The starting design is an antibody Fv directed against acylphosphatase.

Target sequence: MSDRPCRRFRVTGRVQGVWFRASTRREAERLGLSGRAVNLADGSVEVVAAGPQAALDALAAWLRRGPPMARVESVDAEDHPDPGMQGFETG

Starting design: VH: QVQLVQSGAEVKKPGSSVKVSCKASGYISTDDPLSWVRQAPGQGLEWIGGIIPDIDFTNYNAKFQGRVTITVDKSTTTAYMELSSLRSEDTAVYFCARRDVPSPDGVEEVWGQGTTVTVSS VL: DIQMTQSPSSLSASVGDRVTITCKASQSINSNLAWYQQKPGKAPKFLIYAASSRASGVPDRFSGSGSGTDFTLTISSLQPEDFATYFCQQYDDDRYTFGQGTKLEIK

Here is the predicted structure of the unmutated complex.
């Protein structure tokens, strides 16, 4: 049994207070991804997601748009160790 | 620029339901998040829930889960809040509100005028 | 849910005074805090967002500060039209919550 692919995204712009994390959770669940989305003190959102590479690619594309009121300026992605999370949480 | 116009006052009996409408006028975007907030007489503000119609997403205060439904009719640019199994403590003014980020001058938030719902036997 | 506690619950002040109202969150809300003004019989008026940014058309005498859990609304020189009830509201969580309100009365 191998580790699941996992990525960490850092999403910048106007991405807090626009239901970004809740919308990300809904999209991640639709894609079958586990992980979390967390508001950071600098105003960005951190997303860690684990699952199939095709689903991670789809999530990455979605994060560049976000929900309607979001203004995404950047999405920086990197490989990340799978922390073994079950389901998708917001924090 | 944008105005939210709510339906008129309602008097209801305990156990019934109420459906309050909130129509956007002026320029129109139903894709933005819209919230419902209530205020009982002499009390503070209480968030009921909200909707992002573009992604068909609703979110409710746990206190109202199971009794409230928030919807939007995009063709008429009208949001609705329906509260069922009414009790006397549901007597309040109900507001709809929408936060816009329209310009470099800053963020606006538009509120409806409020709808008084009175629940009495 | 994140609880928002305002202090004081009421205060009396005179035109020209500087007043400070505080709001404390039960957990970090980063800077995702708004302030509202409400006069009797009216809908709340949006004053401050992102803890410190003024909404469109809000006079310079209103300022906000803080991050994390501790936030402050300051009115630097009260005007007659500023006597109202003030609410803080967090929007860090998807389920918004309001403080209990602070009633500002003329002395």

All structures and binding changes described here are a model's predictions, not measurements. Residues are numbered sequentially along each chain.

The heavy chain lies against a largely hydrophobic surface. Its Asp31 and Asp54 meet target Pro68, its Asp32, Pro33 and Val101 gather around target Met69, and its Ile52 and Phe57 rest on target Trp19. Light-chain Asp94 and Tyr96 also contact Trp19, while light-chain Asn32 and Asp92 form hydrogen bonds to a polar patch of target Gln16, Arg21 and Asn39.

## Design 1: heavy-chain D56S

Per the model, heavy-chain D56S probably leaves recognition of the target intact. Aspartate and serine both only graze target Arg26 from CDR-H2, so the charge seems to contribute little. The starting design is retained.

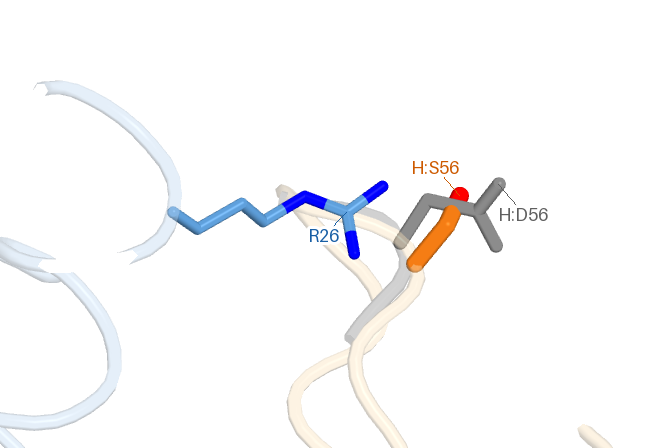
Heavy-chain D56S is shown near target Arg26, with the old side chain gray, the new one orange and the target blue. Dashes in these pictures mark polar contacts in a single prediction; the text follows the consensus of the predictions, so the two can differ.

## Design 2: heavy-chain F57L

The heavy-chain F57L variant is predicted to bind more avidly than the starting design. Leucine keeps this CDR-H2 position against target Trp19 and Ala22. The heavy-chain Asp56 backbone gains a hydrogen bond to target Arg26, and light-chain Asp92 gains a salt bridge with target Arg21, although heavy-chain Asp32 slips from target Met69. The smaller hydrophobic side chain may let the surrounding loops settle better. F57L is carried forward.

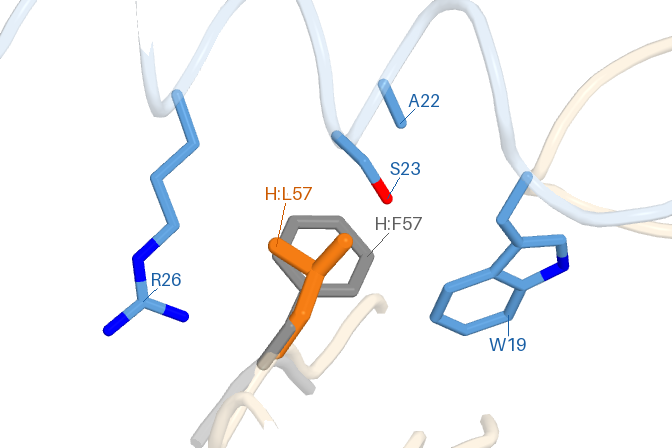
Heavy-chain F57L is shown with target Trp19, Ala22, Ser23 and Arg26.

## Design 3: heavy-chain I55L

Modeled here is heavy-chain I55L, which appears to leave binding unaffected. This CDR-H2 residue keeps its backbone hydrogen bond to target Arg26 and now reaches target Pro68. In a possibly even trade, heavy-chain Asp54 loses contact with Pro68 and heavy-chain Asp56 loses its bond to Arg26. Isoleucine stays.

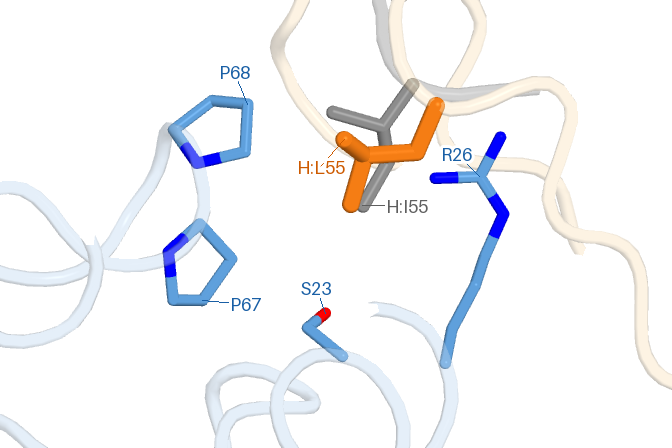
Heavy-chain I55L is shown with target Ser23, Arg26, Pro67 and Pro68.

## Design 4: heavy-chain D54L and V107W

Per the model, heavy-chain D54L and V107W together probably enhance recognition. In CDR-H2, leucine replaces a carboxylate against the nonpolar ring of target Pro68. In CDR-H3, tryptophan reaches target Arg14 and Val18, where valine makes no lasting contact. Either the better chemical match or the added surface could account for the gain. Both mutations are carried forward.

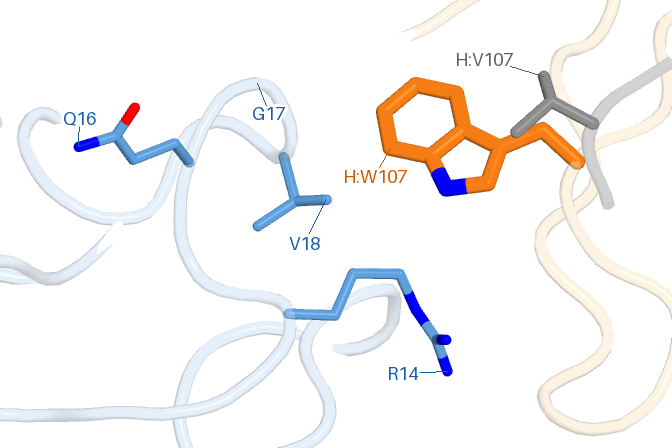
Heavy-chain V107W is shown with target Arg14, Gln16, Gly17 and Val18.

## Design 5: light-chain Y96W

The light-chain Y96W variant is expected to bind about as well as the best design so far. The new CDR-L3 ring still lies against target Trp19 but lacks tyrosine's hydrogen bond to it. Trp19 gains packing from heavy-chain Trp47 and a backbone hydrogen bond from light-chain Asp94, while losing heavy-chain Leu57. These shifts may cancel, and tyrosine stays.

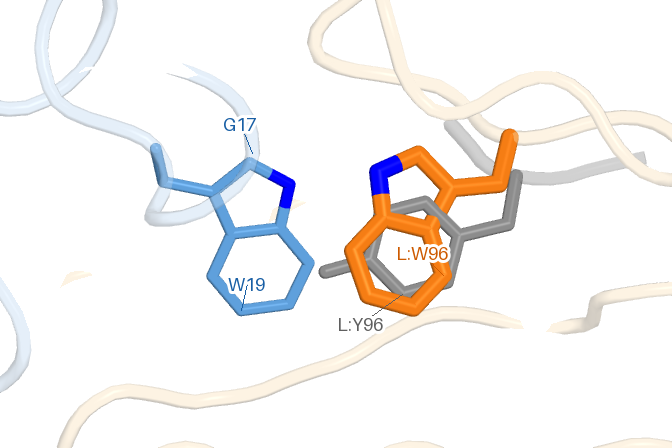
Light-chain Y96W is shown with target Gly17 and Trp19.

## Design 6: heavy-chain I52P and light-chain D94S

When modeled together, heavy-chain I52P and light-chain D94S appear to impair binding. Both positions still touch target Trp19, but the CDR-H2 proline no longer reaches target Pro68 and the CDR-L3 serine gives up target Ala22. The heavy-chain Asp56 backbone also loses its bond to target Arg26. Either mutation could be responsible, and neither is kept.

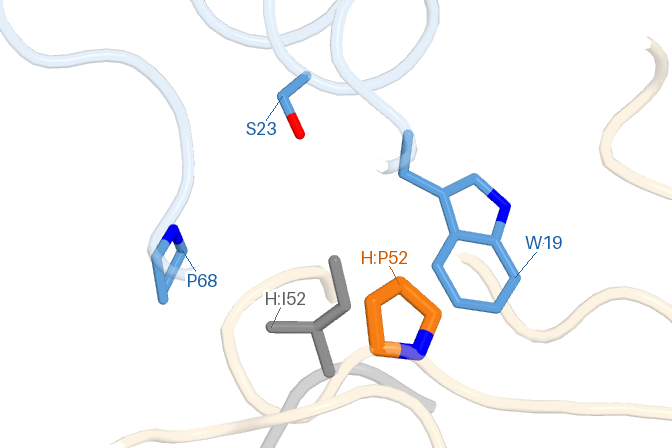
Heavy-chain I52P is shown with target Trp19, Ser23 and Pro68.

## Design 7: light-chain D94P

According to the model, light-chain D94P probably impairs recognition. Aspartate contacts target Trp19 and Ala22, whereas proline retains only Trp19. The cost may come from removing the carboxylate, with the reduced packing and stiffer backbone possibly adding to it. Aspartate stays.

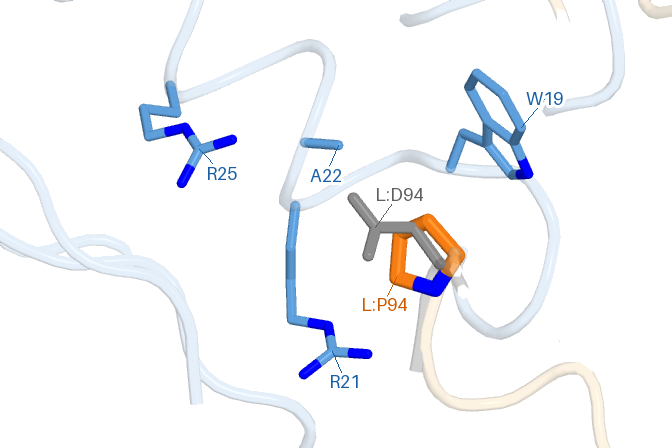
Light-chain D94P is shown with target Trp19, Arg21, Ala22 and Arg25.

## Design 8: heavy-chain D56W

The heavy-chain D56W variant is predicted to bind about as well as the best design so far. The hydrogen bond to target Arg26 survives, though heavy-chain Arg99 loses contact with target Met69. That bond uses the backbone, which may explain why side chains as different as serine and tryptophan are tolerated. The mutation is not kept.

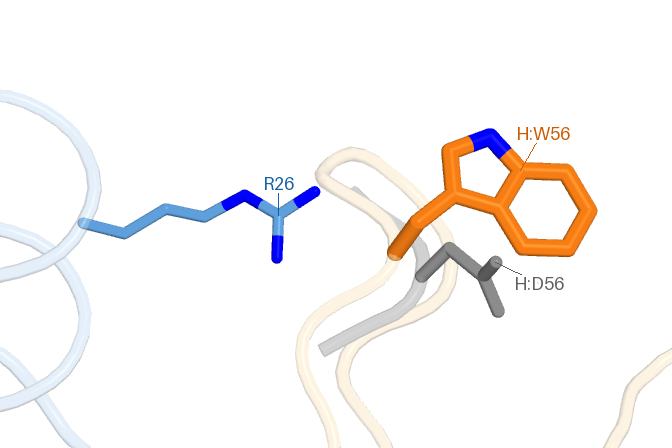
Heavy-chain D56W is shown with target Arg26.

## Design 9: heavy-chain D32F and light-chain D93E

The modeled pair of heavy-chain D32F and light-chain D93E appears to leave binding unchanged. In CDR-H1, phenylalanine turns a glancing contact with target Met69 into closer packing, perhaps offset by heavy-chain Leu54 leaving target Pro68. In CDR-L3, glutamate only brushes target Arg21, as aspartate does. Neither mutation is kept.

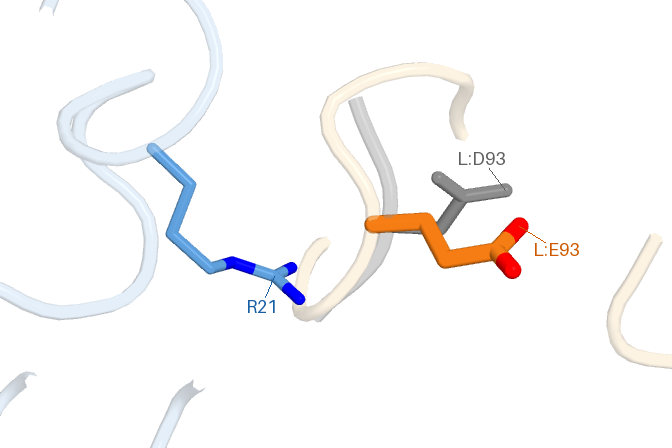
Light-chain D93E is shown with target Arg21.

## Design 10: heavy-chain P33I

Per the model, heavy-chain P33I probably enhances recognition by a large margin. Proline at this CDR-H1 position touches only target Met69, while isoleucine spans target Val18, Trp19 and Met69. The branched side chain plausibly fills this hydrophobic patch more completely. Heavy-chain Ile55 also gains packing against target Pro68, and light-chain Asp94 gains a hydrogen bond to the target Ala22 backbone, while heavy-chain Arg99 leaves Met69. P33I is carried forward.

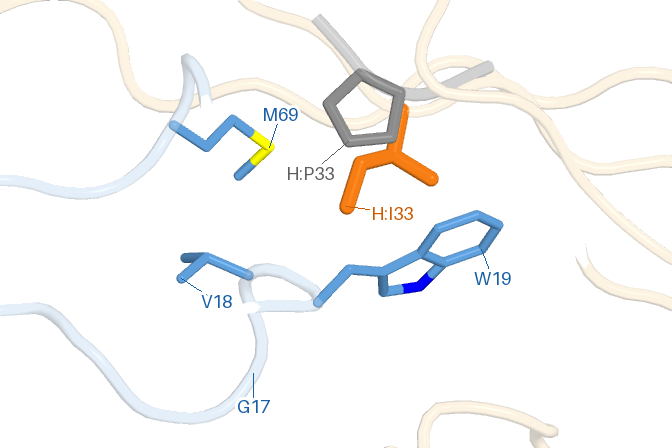
Heavy-chain P33I is shown with target Gly17, Val18, Trp19 and Met69.

## Design 11: heavy-chain D31N

The heavy-chain D31N variant is expected to match the best design so far in binding. Both side chains rest on target Pro68 from CDR-H1, suggesting that this contact needs no charge. Aspartate stays.

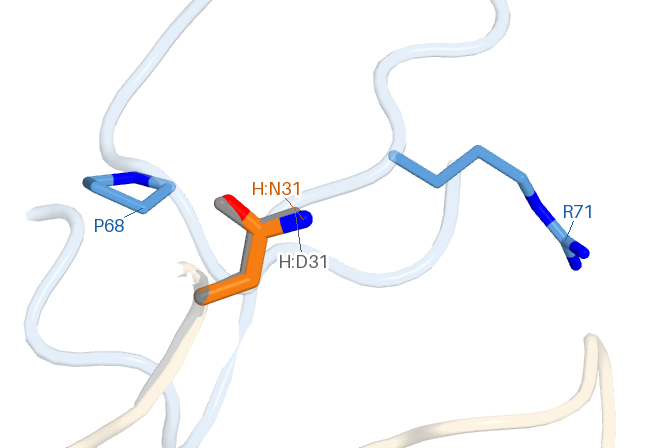
Heavy-chain D31N is shown with target Pro68 and Arg71.

## Design 12: heavy-chain D56E and light-chain D92Y

Modeled in this case are heavy-chain D56E and light-chain D92Y, which appear to leave binding unaffected. Glutamate loses the backbone bond to target Arg26. In CDR-L3, tyrosine keeps the backbone bond to target Arg21 but trades hydrogen bonding with target Asn39 for packing. Among other shifts, light-chain Asn30 replaces light-chain Asn32 in bonding to target Gln16. Gains and losses seem to balance, and neither mutation is kept.

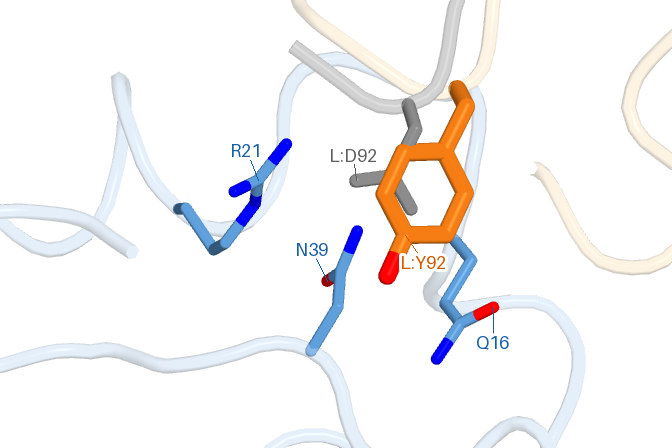
Light-chain D92Y is shown with target Gln16, Arg21 and Asn39.

## Design 13: heavy-chain N59S and D100F

The variant with heavy-chain N59S and D100F is predicted to bind more avidly than the best design so far. Local contacts do not explain this: the CDR-H2 serine still meets target Trp19, and the CDR-H3 phenylalanine, like aspartate, only grazes target Met69. The effect may be indirect. Light-chain Asn30 gains hydrogen bonds to target Gln16 and the target Leu40 backbone, and light-chain Asp93 settles against target Arg21, although light-chain Asp94 loses its bond to target Ala22. Both mutations are carried forward.

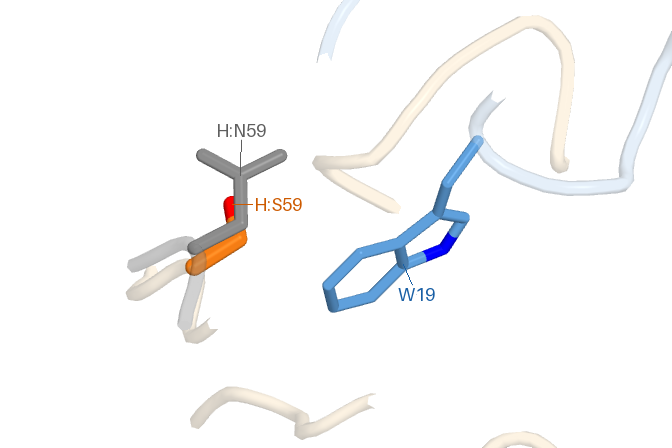
Heavy-chain N59S is shown with target Trp19.

## Design 14: heavy-chain L54Y

Per the model, heavy-chain L54Y probably leaves recognition intact. Tyrosine covers target Pro68 as leucine does, so an aromatic or an aliphatic surface seems to serve. Leucine stays.

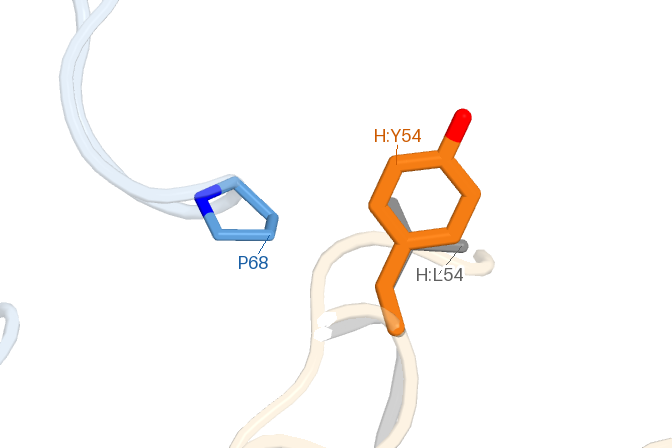
Heavy-chain L54Y is shown with target Pro68.

## Design 15: heavy-chain D31F and light-chain D94M

The variant with heavy-chain D31F and light-chain D94M is expected to bind less avidly than the best design so far. Phenylalanine maintains contact with target Pro68, and methionine with target Trp19 and Ala22. However, heavy-chain Ile55 loses its packing against Pro68, as does light-chain Tyr96 against Trp19. The larger residues may displace their neighbors, or the light-chain carboxylate may again be missed. Neither mutation is kept.

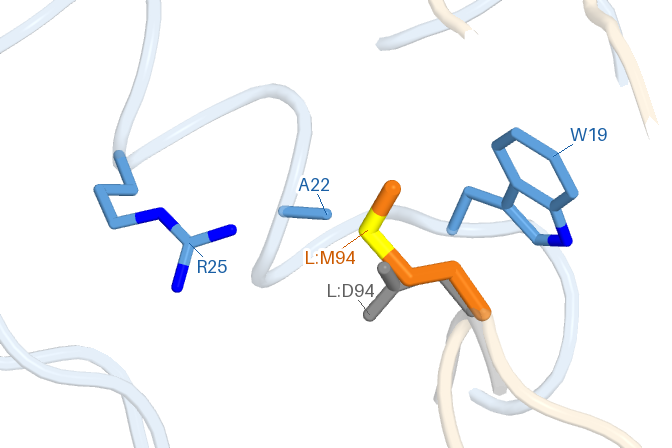
Light-chain D94M is shown with target Trp19, Ala22 and Arg25.

## Design 16: heavy-chain W107L

As modeled, heavy-chain W107L appears to leave binding unaffected. Tryptophan lies against target Arg14, Val18 and Met69, whereas leucine merely skims Met69, and light-chain Asp93 also loses its packing with target Arg21. These losses do not explain the even outcome, which suggests that the tryptophan contacts are dispensable here. The mutation is not kept.

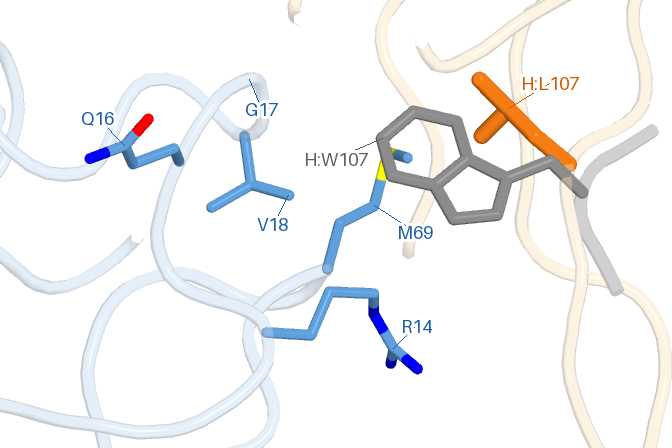
Heavy-chain W107L is shown with target Arg14, Gln16, Gly17, Val18 and Met69.

## Design 17: heavy-chain F100I

According to the model, heavy-chain F100I probably preserves recognition. Phenylalanine scarcely reaches target Met69 and isoleucine makes no stable contact, so an aromatic ring seems unnecessary. Phenylalanine stays.

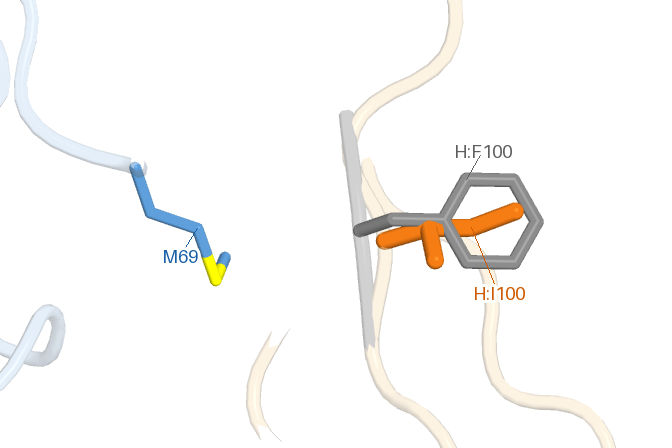
Heavy-chain F100I is shown with target Met69.

## The final design and the target's preferences

Design 13 ranks best overall, carrying heavy-chain P33I, D54L, F57L, N59S, D100F and V107W with an unchanged light chain. It is predicted to bind far better than the starting design, and its interface is modeled with confidence.

Final design: VH: QVQLVQSGAEVKKPGSSVKVSCKASGYISTDDILSWVRQAPGQGLEWIGGIIPLIDLTSYNAKFQGRVTITVDKSTTTAYMELSSLRSEDTAVYFCARRFVPSPDGWEEVWGQGTTVTVSS VL: DIQMTQSPSSLSASVGDRVTITCKASQSINSNLAWYQQKPGKAPKFLIYAASSRASGVPDRFSGSGSGTDFTLTISSLQPEDFATYFCQQYDDDRYTFGQGTKLEIK

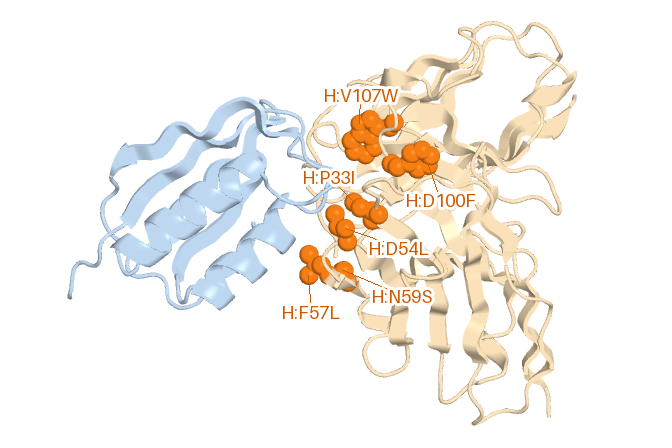
The final complex is shown with the target pale blue, the binder pale orange and side chains that differ from the start as orange spheres.

The predictions favor hydrophobic coverage of target Val18, Trp19, Ala22, Pro68 and Met69. The clearest support is for aliphatic side chains at heavy-chain Ile33 and Leu57, each tested alone. Heavy-chain Ile52 bridges target Trp19 and Pro68, and either leucine or tyrosine suits heavy-chain position 54. Heavy-chain Ser59 and Phe100 are supported only as a pair, and heavy-chain positions 100 and 107 accept aliphatic as well as aromatic residues.

Around this core, the favored design offers polar partners: the backbone of heavy-chain residues 55 and 56 for target Arg26, light-chain Asn30 and Asn32 for target Gln16, and light-chain Asp92 and Asp93 for target Arg21. Light-chain Tyr96 supplies an aromatic partner for target Trp19.

The predictions argue against replacing light-chain Asp94, since every design that does so ranks lower, although only proline is tested alone. Heavy-chain I52P and D31F also merit caution as parts of lower-ranked pairs, and varying the side chain at heavy-chain position 56 brings no predicted gain.